Biochemist: The target is a SarA/Rot family transcriptional regulator from Mammaliicoccus sciuri.

Its sequence is: MIEHKNELLKFNYLNFQVKKILKKNYALNIYHLKILKFINDNQKRKKFTALDFKEVLRINQTMLTHVISYLHDLNYYKKERLKQDERKITLIVETRHKMKISQLINQIELDFKSNLNEISTHVNSNYCIDYAIEVNSMIS

The starting minibinder is: GRDEDEDEDEEEDEEEEKLYAGKNLRNYLRLSPGESNAERIAFIDEEIAEYEALAAAGVTARFYRQSVRAYRRMRRFFERRLAAEQ

In silico complex, binder last:
């Protein structure tokens, strides 16, 4: 009990620091990071659907719509807006978007590695985002 | 070391080393096979314009300013290659 409680407090602190870095340096939240990381991990794909992101995020449709629209307004992809159903919206990730996303992900990895000692001691230098996402998922 | 190089050419030194050695330039080259140097410059100019428009709209987080600087370095890399094609 006490050991698990202390680990939970450490995870909560780490999660807070992750959110602080994302907001301050990138104007993003953790859901934005999860989507962009998913896209970056699938660089061969040009099209994604809102359903792909719903499965990644496990959030309700209203929240998903807000997250998708926010990233669109920041120019991380285009919307194929021919469909009226938001669940069927196709997102088009062109070469320019992949470049932006890759630059973003690379910089976030460096910030997490440099500013989050707990992550740097537990993971390889290229997997700090994956660990941060895992921690967020465990405590949410 | 050379895991991020993939250098087919080899020598793109000094003023280009941060961009060429950086994952971002390598990733862009991997993501833009078949594009000409002129097309790459045009995309970079669009990217810079978009980031500057975001800044004018109040999106001034550090990443976006750093991105503009990185794109300007990449642009110079492609400009030199374009000039060499003459």
């Amino acid at each position: 009990m006490i050991e698990h409680k202390n680990e939970l407090l450490k995870f909560n602190y780490l999660n807070f620091q992750v959110k602080k870095i994302l907001k301050k340096n990138y104007a993003l939240n953790i859901y934005h990071l999860k989507i962009l990381k998913f896209i970056n991990d699938n660089q061969k794909r040009k099209k994604f659907t809102a359903l792909d992101f719903k499965e990644v995020l496990r959030i309700n449709q209203t929240m998903l719509t807000h997250v998708i629209s926010y990233l669109h307004d920041l120019n991380y992809y285009k919307k194929e807006r021919l469909k009226q159903d938001e669940r069927k919206i196709t997102l088009i990730v062109e070469t320019r978007h992949k470049m932006k996303i890759s630059q973003l992900i690379n910089q976030i990895e460096l910030d997490f590695k440099s500013n989050l000692n707990e992550i740097s001691t537990h993971v390889n230098s290229n997997y700090c985002i994956d660990y941060a996402i895992e921690v967020n998922s465990m405590i949410s | 070391g050379r895991d991020e190089d993939e250098d087919e050419d080899e020598e793109e030194d000094e003023e280009e080393e941060k961009l060429y050695a950086g994952k971002n330039l390598r990733n862009y080259l991997r993501l833009s096979p078949g594009e000409s140097n002129a097309e790459r410059i045009a995309f970079i100019d669009e990217e810079i314009a978009e980031y500057e428009a975001l800044a004018a709209a109040g999106v001034t987080a550090r990443f976006y300013r750093q991105s503009v600087r990185a794109y300007r370095r990449m642009r110079r890399f492609f400009e030199r290659r374009l000039a060499a094609e003459q």

Structural biologist: All the structures and binding effects we discuss come from computer prediction, and none from laboratory measurement.

Biochemist: The first step is L31→G, in the binder's first helix. What happens?

Structural biologist: It is predicted to bind more weakly than the start. Neither design has a reliable placement on the target, so contacts cannot explain this. Glycine removes a hydrophobic side chain and tends to destabilize helices, and either could matter.

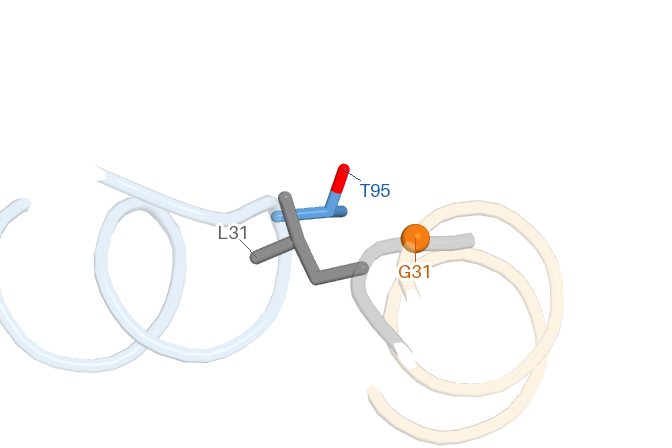
L31→G is shown near target T95 with the old binder laid onto the new pose, the old side chain in gray, the new in orange and target residues in blue. Here and below, any dashes link polar atoms that lie close in one sampled model; the discussion ignores those that don't recur across predictions.

Biochemist: What about Y64→E, in the binder's third helix?

Structural biologist: Predicted binding is about the same. An aromatic ring gives way to a negative charge, but the pose remains uncertain, and the start stays the running best.

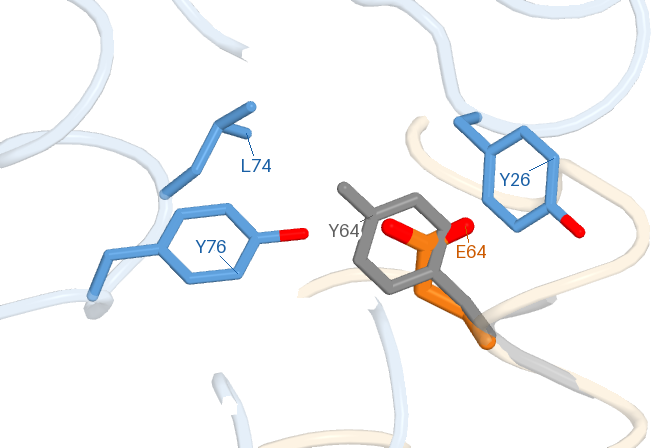
Y64→E is shown with target Y26, L74 and Y76.

Biochemist: And the opposite charge there, Y64→K?

Structural biologist: That version is predicted to bind more weakly. The position may tolerate a positive charge less well than a negative one, though without a trustworthy pose I cannot name a partner responsible.

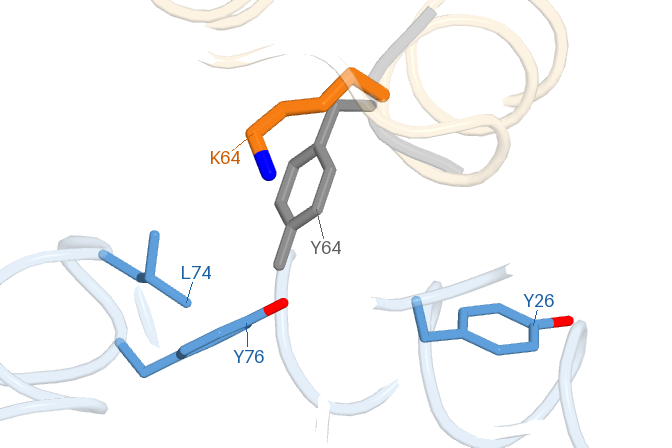
Y64→K appears alongside target Y26, L74 and Y76.

Biochemist: Next door in the binder, how does F63→I fare?

Structural biologist: The prediction is for weaker binding. Isoleucine is still hydrophobic, but it is smaller, branches near the backbone and has no flat ring. Shape may therefore matter, although both placements are too uncertain to show how.

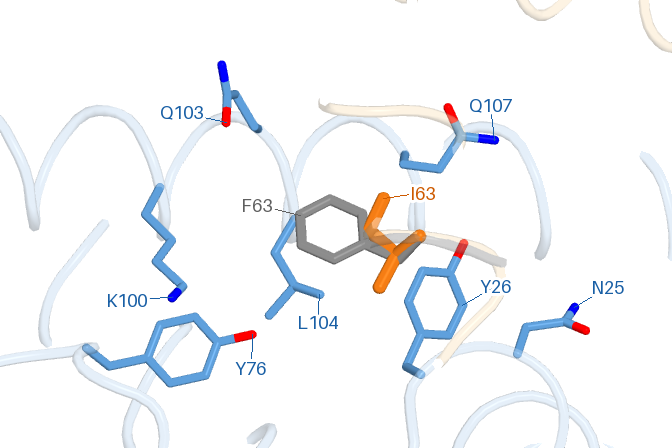
F63→I is drawn with target residues including Y26, Q103, L104 and Q107.

Biochemist: What does S32→T do, in the loop after the binder's first helix?

Structural biologist: It leaves predicted binding essentially unchanged. Threonine keeps the hydroxyl and adds a methyl group, and the binder still has no well-defined position. Serine stays.

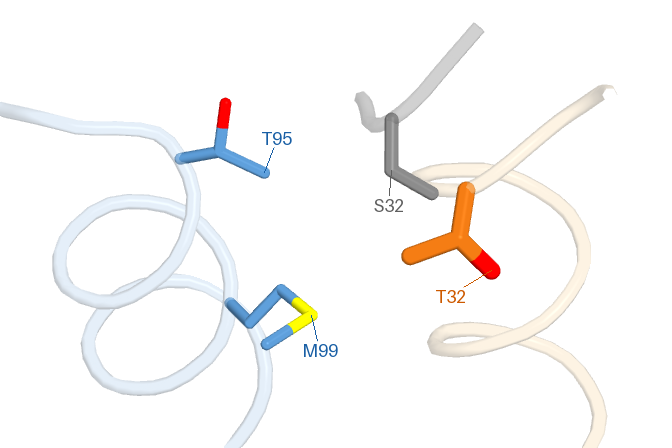
S32→T is shown with target T95 and M99.

Biochemist: Back in the binder's first helix, what about N24→E?

Structural biologist: This mutant is expected to bind more weakly. A neutral amide becomes a longer, charged side chain that cannot donate a hydrogen bond. With the pose unresolved, I cannot say which difference counts.

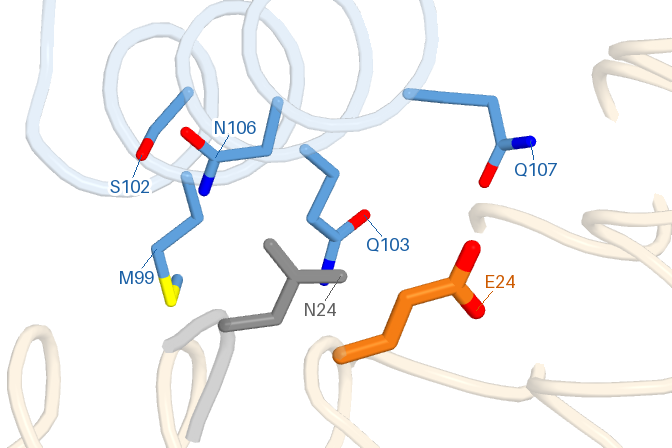
N24→E appears with target M99, S102, Q103, N106 and Q107.

Biochemist: One turn along that helix, what comes of Y28→N?

Structural biologist: Weaker binding is predicted here too. Asparagine offers much less packing surface than tyrosine and is a poor helix former, but there are no dependable contacts to test either explanation.

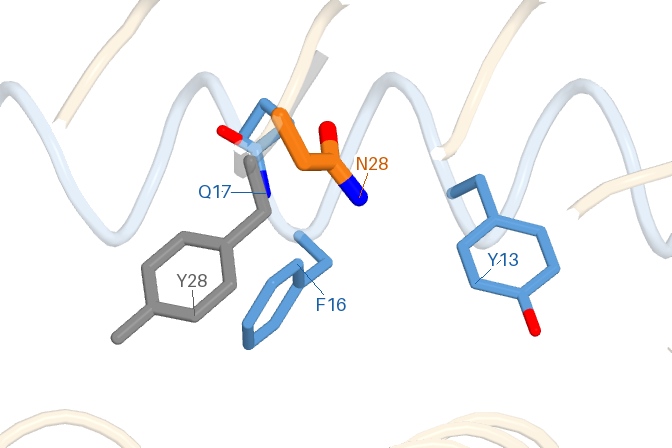
Y28→N is shown with target Y13, F16 and Q17, with the old binder laid onto the new pose.

Biochemist: Suppose binder position 64 changes again, with Y64→W.

Structural biologist: The design is predicted to bind far more tightly, and it becomes the running best. The binder now has a credible pose, with W64 lying against K100 on a target helix. Lysine has a long hydrocarbon stem and a positive tip, both of which suit tryptophan's broad ring. I infer that this helps settle the binder in place. It might also explain why lysine fared worse than glutamate at position 64, since it would face a like charge.

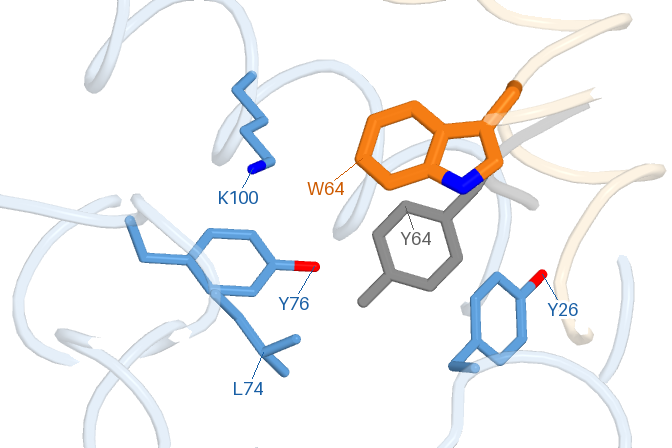
Y64→W is drawn with target Y26, L74, Y76 and K100.

Biochemist: With W64 carried forward, what does E47→G do in the binder's second helix?

Structural biologist: It is predicted to bind more tightly still, and it joins the running best. E47 forms a salt bridge with target R96, which glycine only grazes. Elsewhere, binder F43 gains packing against target T95 and M99, and binder Y51 gains a hydrogen bond to target Q103, while binder S67 loses its own to that residue. Removing the side chain may let the helix settle into a fit worth more than the salt bridge.

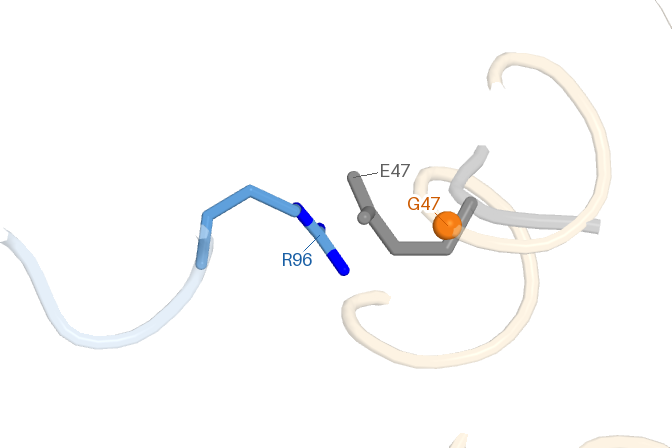
E47→G is shown beside target R96.

Biochemist: In the same binder helix, how does F43→H turn out?

Structural biologist: Predicted binding is much weaker. F43 rests against target T95, R96 and M99, with a backbone hydrogen bond to R96. With histidine, the binder no longer has a reliable placement. The smaller, more polar ring probably makes a poor cover for the methionine and the nonpolar parts of its neighbors.

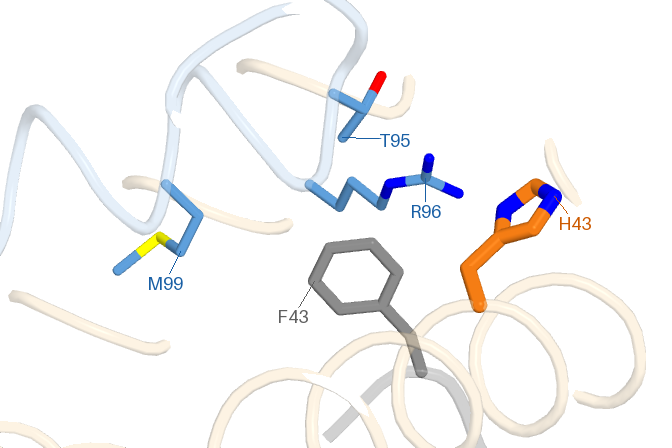
F43→H appears with target T95, R96 and M99.

Biochemist: What happens with F63→S in the binder's third helix?

Structural biologist: It is predicted to bind far more weakly than the running best. F63 nestles among target Y26, Q103, L104 and Q107. Serine keeps only the packing against Y26, along with a backbone hydrogen bond to Q107. The wider interface shifts too: binder Y51 and T60 lose their packing on target Q103 and Y26, respectively, and new contacts, such as binder W64 with target L74, do not appear to compensate. Serine is probably too small to fill the site.

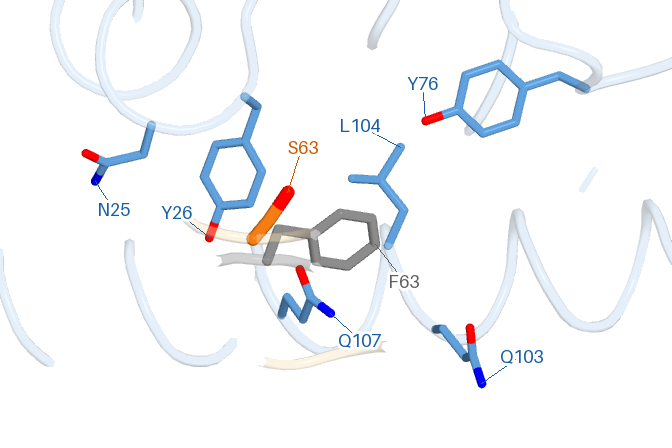
F63→S is drawn with target residues including Y26, Q103, L104 and Q107.

Biochemist: And N24→Q, which lengthens that binder side chain by one carbon?

Structural biologist: This one is predicted to bind more tightly, so Q24 enters the running best alongside W64 and G47. Asparagine hydrogen-bonds to target N106, whereas glutamine bonds to target S102 and also leans against Q103. The extra reach seems to provide both a polar partner and some packing. Glutamate is similarly long but fared worse than asparagine in the starting design, which hints that a neutral amide matters too.

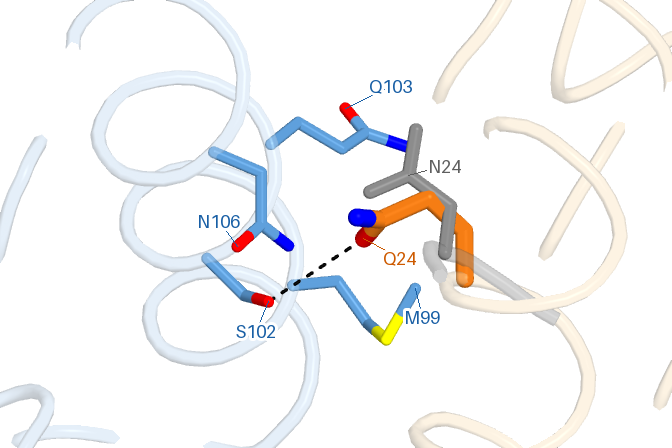
N24→Q is shown with target M99, S102, Q103 and N106.

Biochemist: The next step is E50→N, in the binder's second helix. What is the result?

Structural biologist: Much weaker binding is predicted. E50 makes a salt bridge with target K100 and a hydrogen bond to N75 in a target loop. Asparagine, shorter and uncharged, holds no consistent contact with the target. Unlike the glutamate at binder position 47, this one looks important.

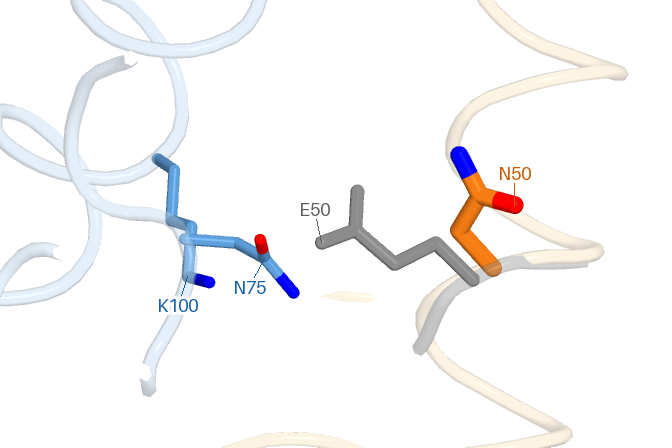
E50→N appears with target N75 and K100.

Biochemist: What if the charge is reversed instead, with E50→K?

Structural biologist: That design is also predicted to bind far more weakly, and its pose becomes uncertain. Lysine cannot replace the salt bridge and would probably repel target K100. Both substitutions suggest that this position needs a negative charge, so E50 stays.

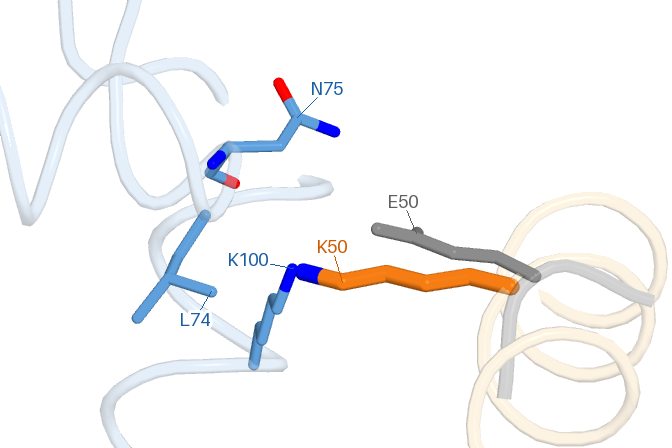
E50→K is shown with target L74, N75 and K100, with the variant laid onto the earlier design's pose.

Biochemist: How does the binder respond to Q24→W?

Structural biologist: It is expected to bind much more weakly. Glutamine's hydrogen bond to target S102 and its packing against Q103 give way to an unresolved pose. A bulky, rigid ring probably cannot fit this polar stretch of target helix as a slender amide does.

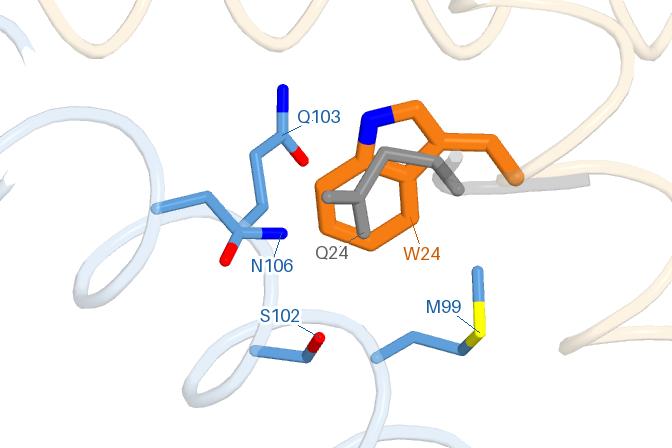
Q24→W is drawn with target M99, S102, Q103 and N106.

Biochemist: Over in the binder's third helix, what about Q66→R?

Structural biologist: The mutant is predicted to bind more tightly and becomes the running best. Glutamine only brushes target Q107, while arginine lies along it and reaches target D111 to form a salt bridge. Binder F63 also gains a backbone hydrogen bond to Q107. Arginine's length and positive charge both seem to suit this acidic spot.

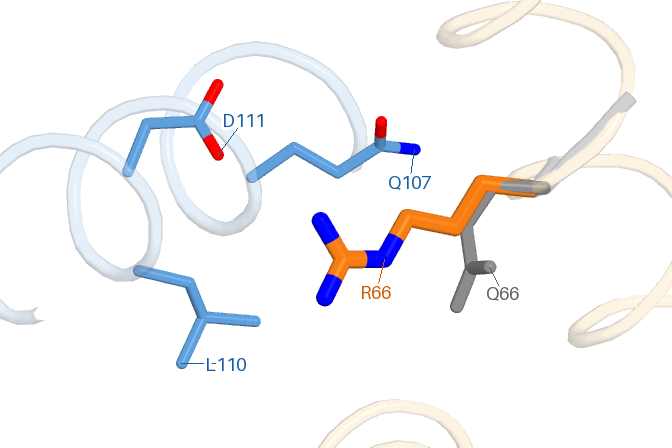
Q66→R is shown with target Q107, L110 and D111.

Biochemist: With R66 in place, what does the binder mutation F63→E do?

Structural biologist: Predicted binding weakens sharply. Phenylalanine's contacts with target Y26, Q103, L104 and Q107 are replaced by no dependable placement at all. Burying a charge beside tyrosine and leucine is likely to be costly, on top of losing the ring.

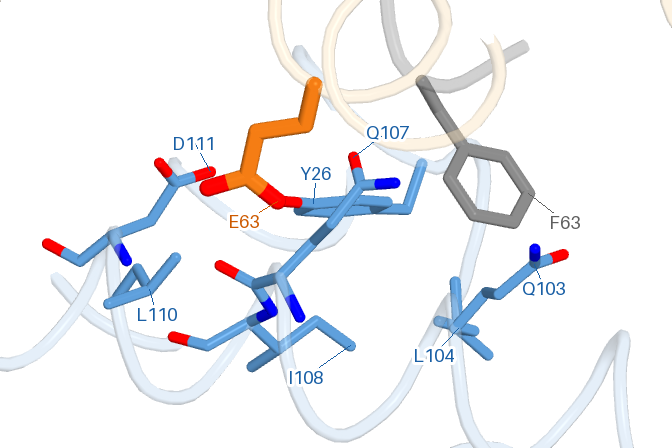
F63→E appears with target residues including Y26, Q103, L104 and Q107, with the variant laid onto the earlier design's pose.

Biochemist: And F63→T at the same position?

Structural biologist: It is predicted to bind more weakly than the running best. Threonine keeps the contacts with target Y26 and Q107, including the backbone hydrogen bond, but misses Q103 and L104. Binder Y51 and W64 also lose their packing against target K100, and binder T60 comes away from Y26. Isoleucine, serine, glutamate and threonine all fall short here, which suggests that the large ring both fills the site and positions its neighbors.

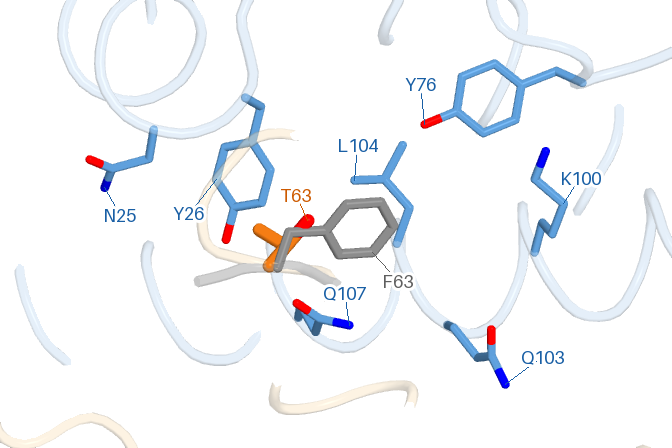
F63→T is drawn with target residues including Y26, K100, Q103, L104 and Q107.

Biochemist: What comes of W64→D in the binder?

Structural biologist: Far weaker binding is predicted. Tryptophan rests against target K100, but aspartate makes no lasting target contact, despite its complementary charge. Binder Y20 also loses its hydrogen bonds to target Q107 and the Q103 backbone, and its packing against N106. Binder L54 and V59 now touch target L74, and binder L31 touches T95, suggesting a shifted pose. Since glutamate also brought no gain over tyrosine, a broad ring seems to matter more here than a negative charge.

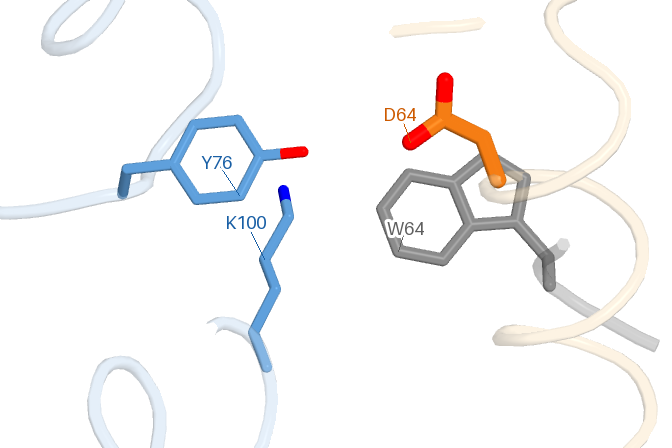
W64→D is shown with target Y76 and K100.

Biochemist: Which design comes out best overall?

Structural biologist: The one carrying N24→Q/E47→G/Y64→W/Q66→R. It is predicted to bind far more tightly than the start, with a confidently modelled interface.

Its sequence is: GRDEDEDEDEEEDEEEEKLYAGKQLRNYLRLSPGESNAERIAFIDEGIAEYEALAAAGVTARFWRRSVRAYRRMRRFFERRLAAEQ

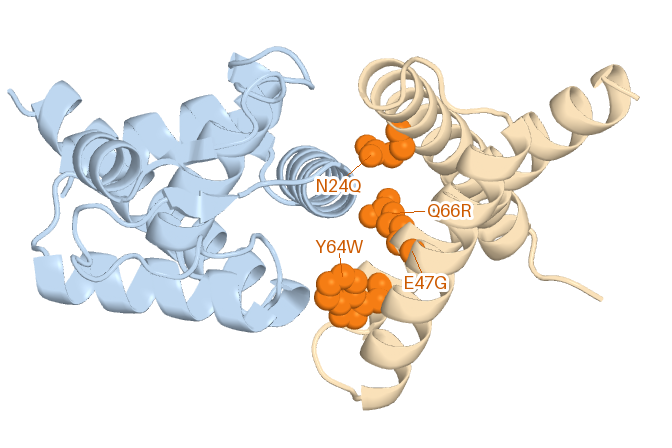
The whole final complex is shown with the target in pale blue, the binder in pale orange and the side chains that differ from the start as orange spheres.

Biochemist: So what does this target want from a binder?

Structural biologist: The predictions favor covering the target helix that spans T95 to D111, along with nearby Y26, using well-placed aromatic rings. On the binder, that means phenylalanine at 43 against target T95, R96 and M99, phenylalanine at 63 among target Y26, Q103, L104 and Q107, and tryptophan at 64 against target K100.

Around these, they favor polar side chains with suitable reach and charge: binder E50 for target K100, binder R66 for target D111, and binder Q24 for target S102. Glycine is preferred to glutamate at binder position 47, even at the cost of a salt bridge. Binder Y20 and Y51 add packing and hydrogen bonds around target Q103, though neither is tested by mutation. Binder Y28 and L31 rest against target M99, and both are preferred to the smaller replacements tried in the starting design.

The predictions argue against small or charged replacements for the binder's rings at 63 and 64, histidine at 43, losing or reversing the negative charge at 50, and an acid or a bulky ring at 24.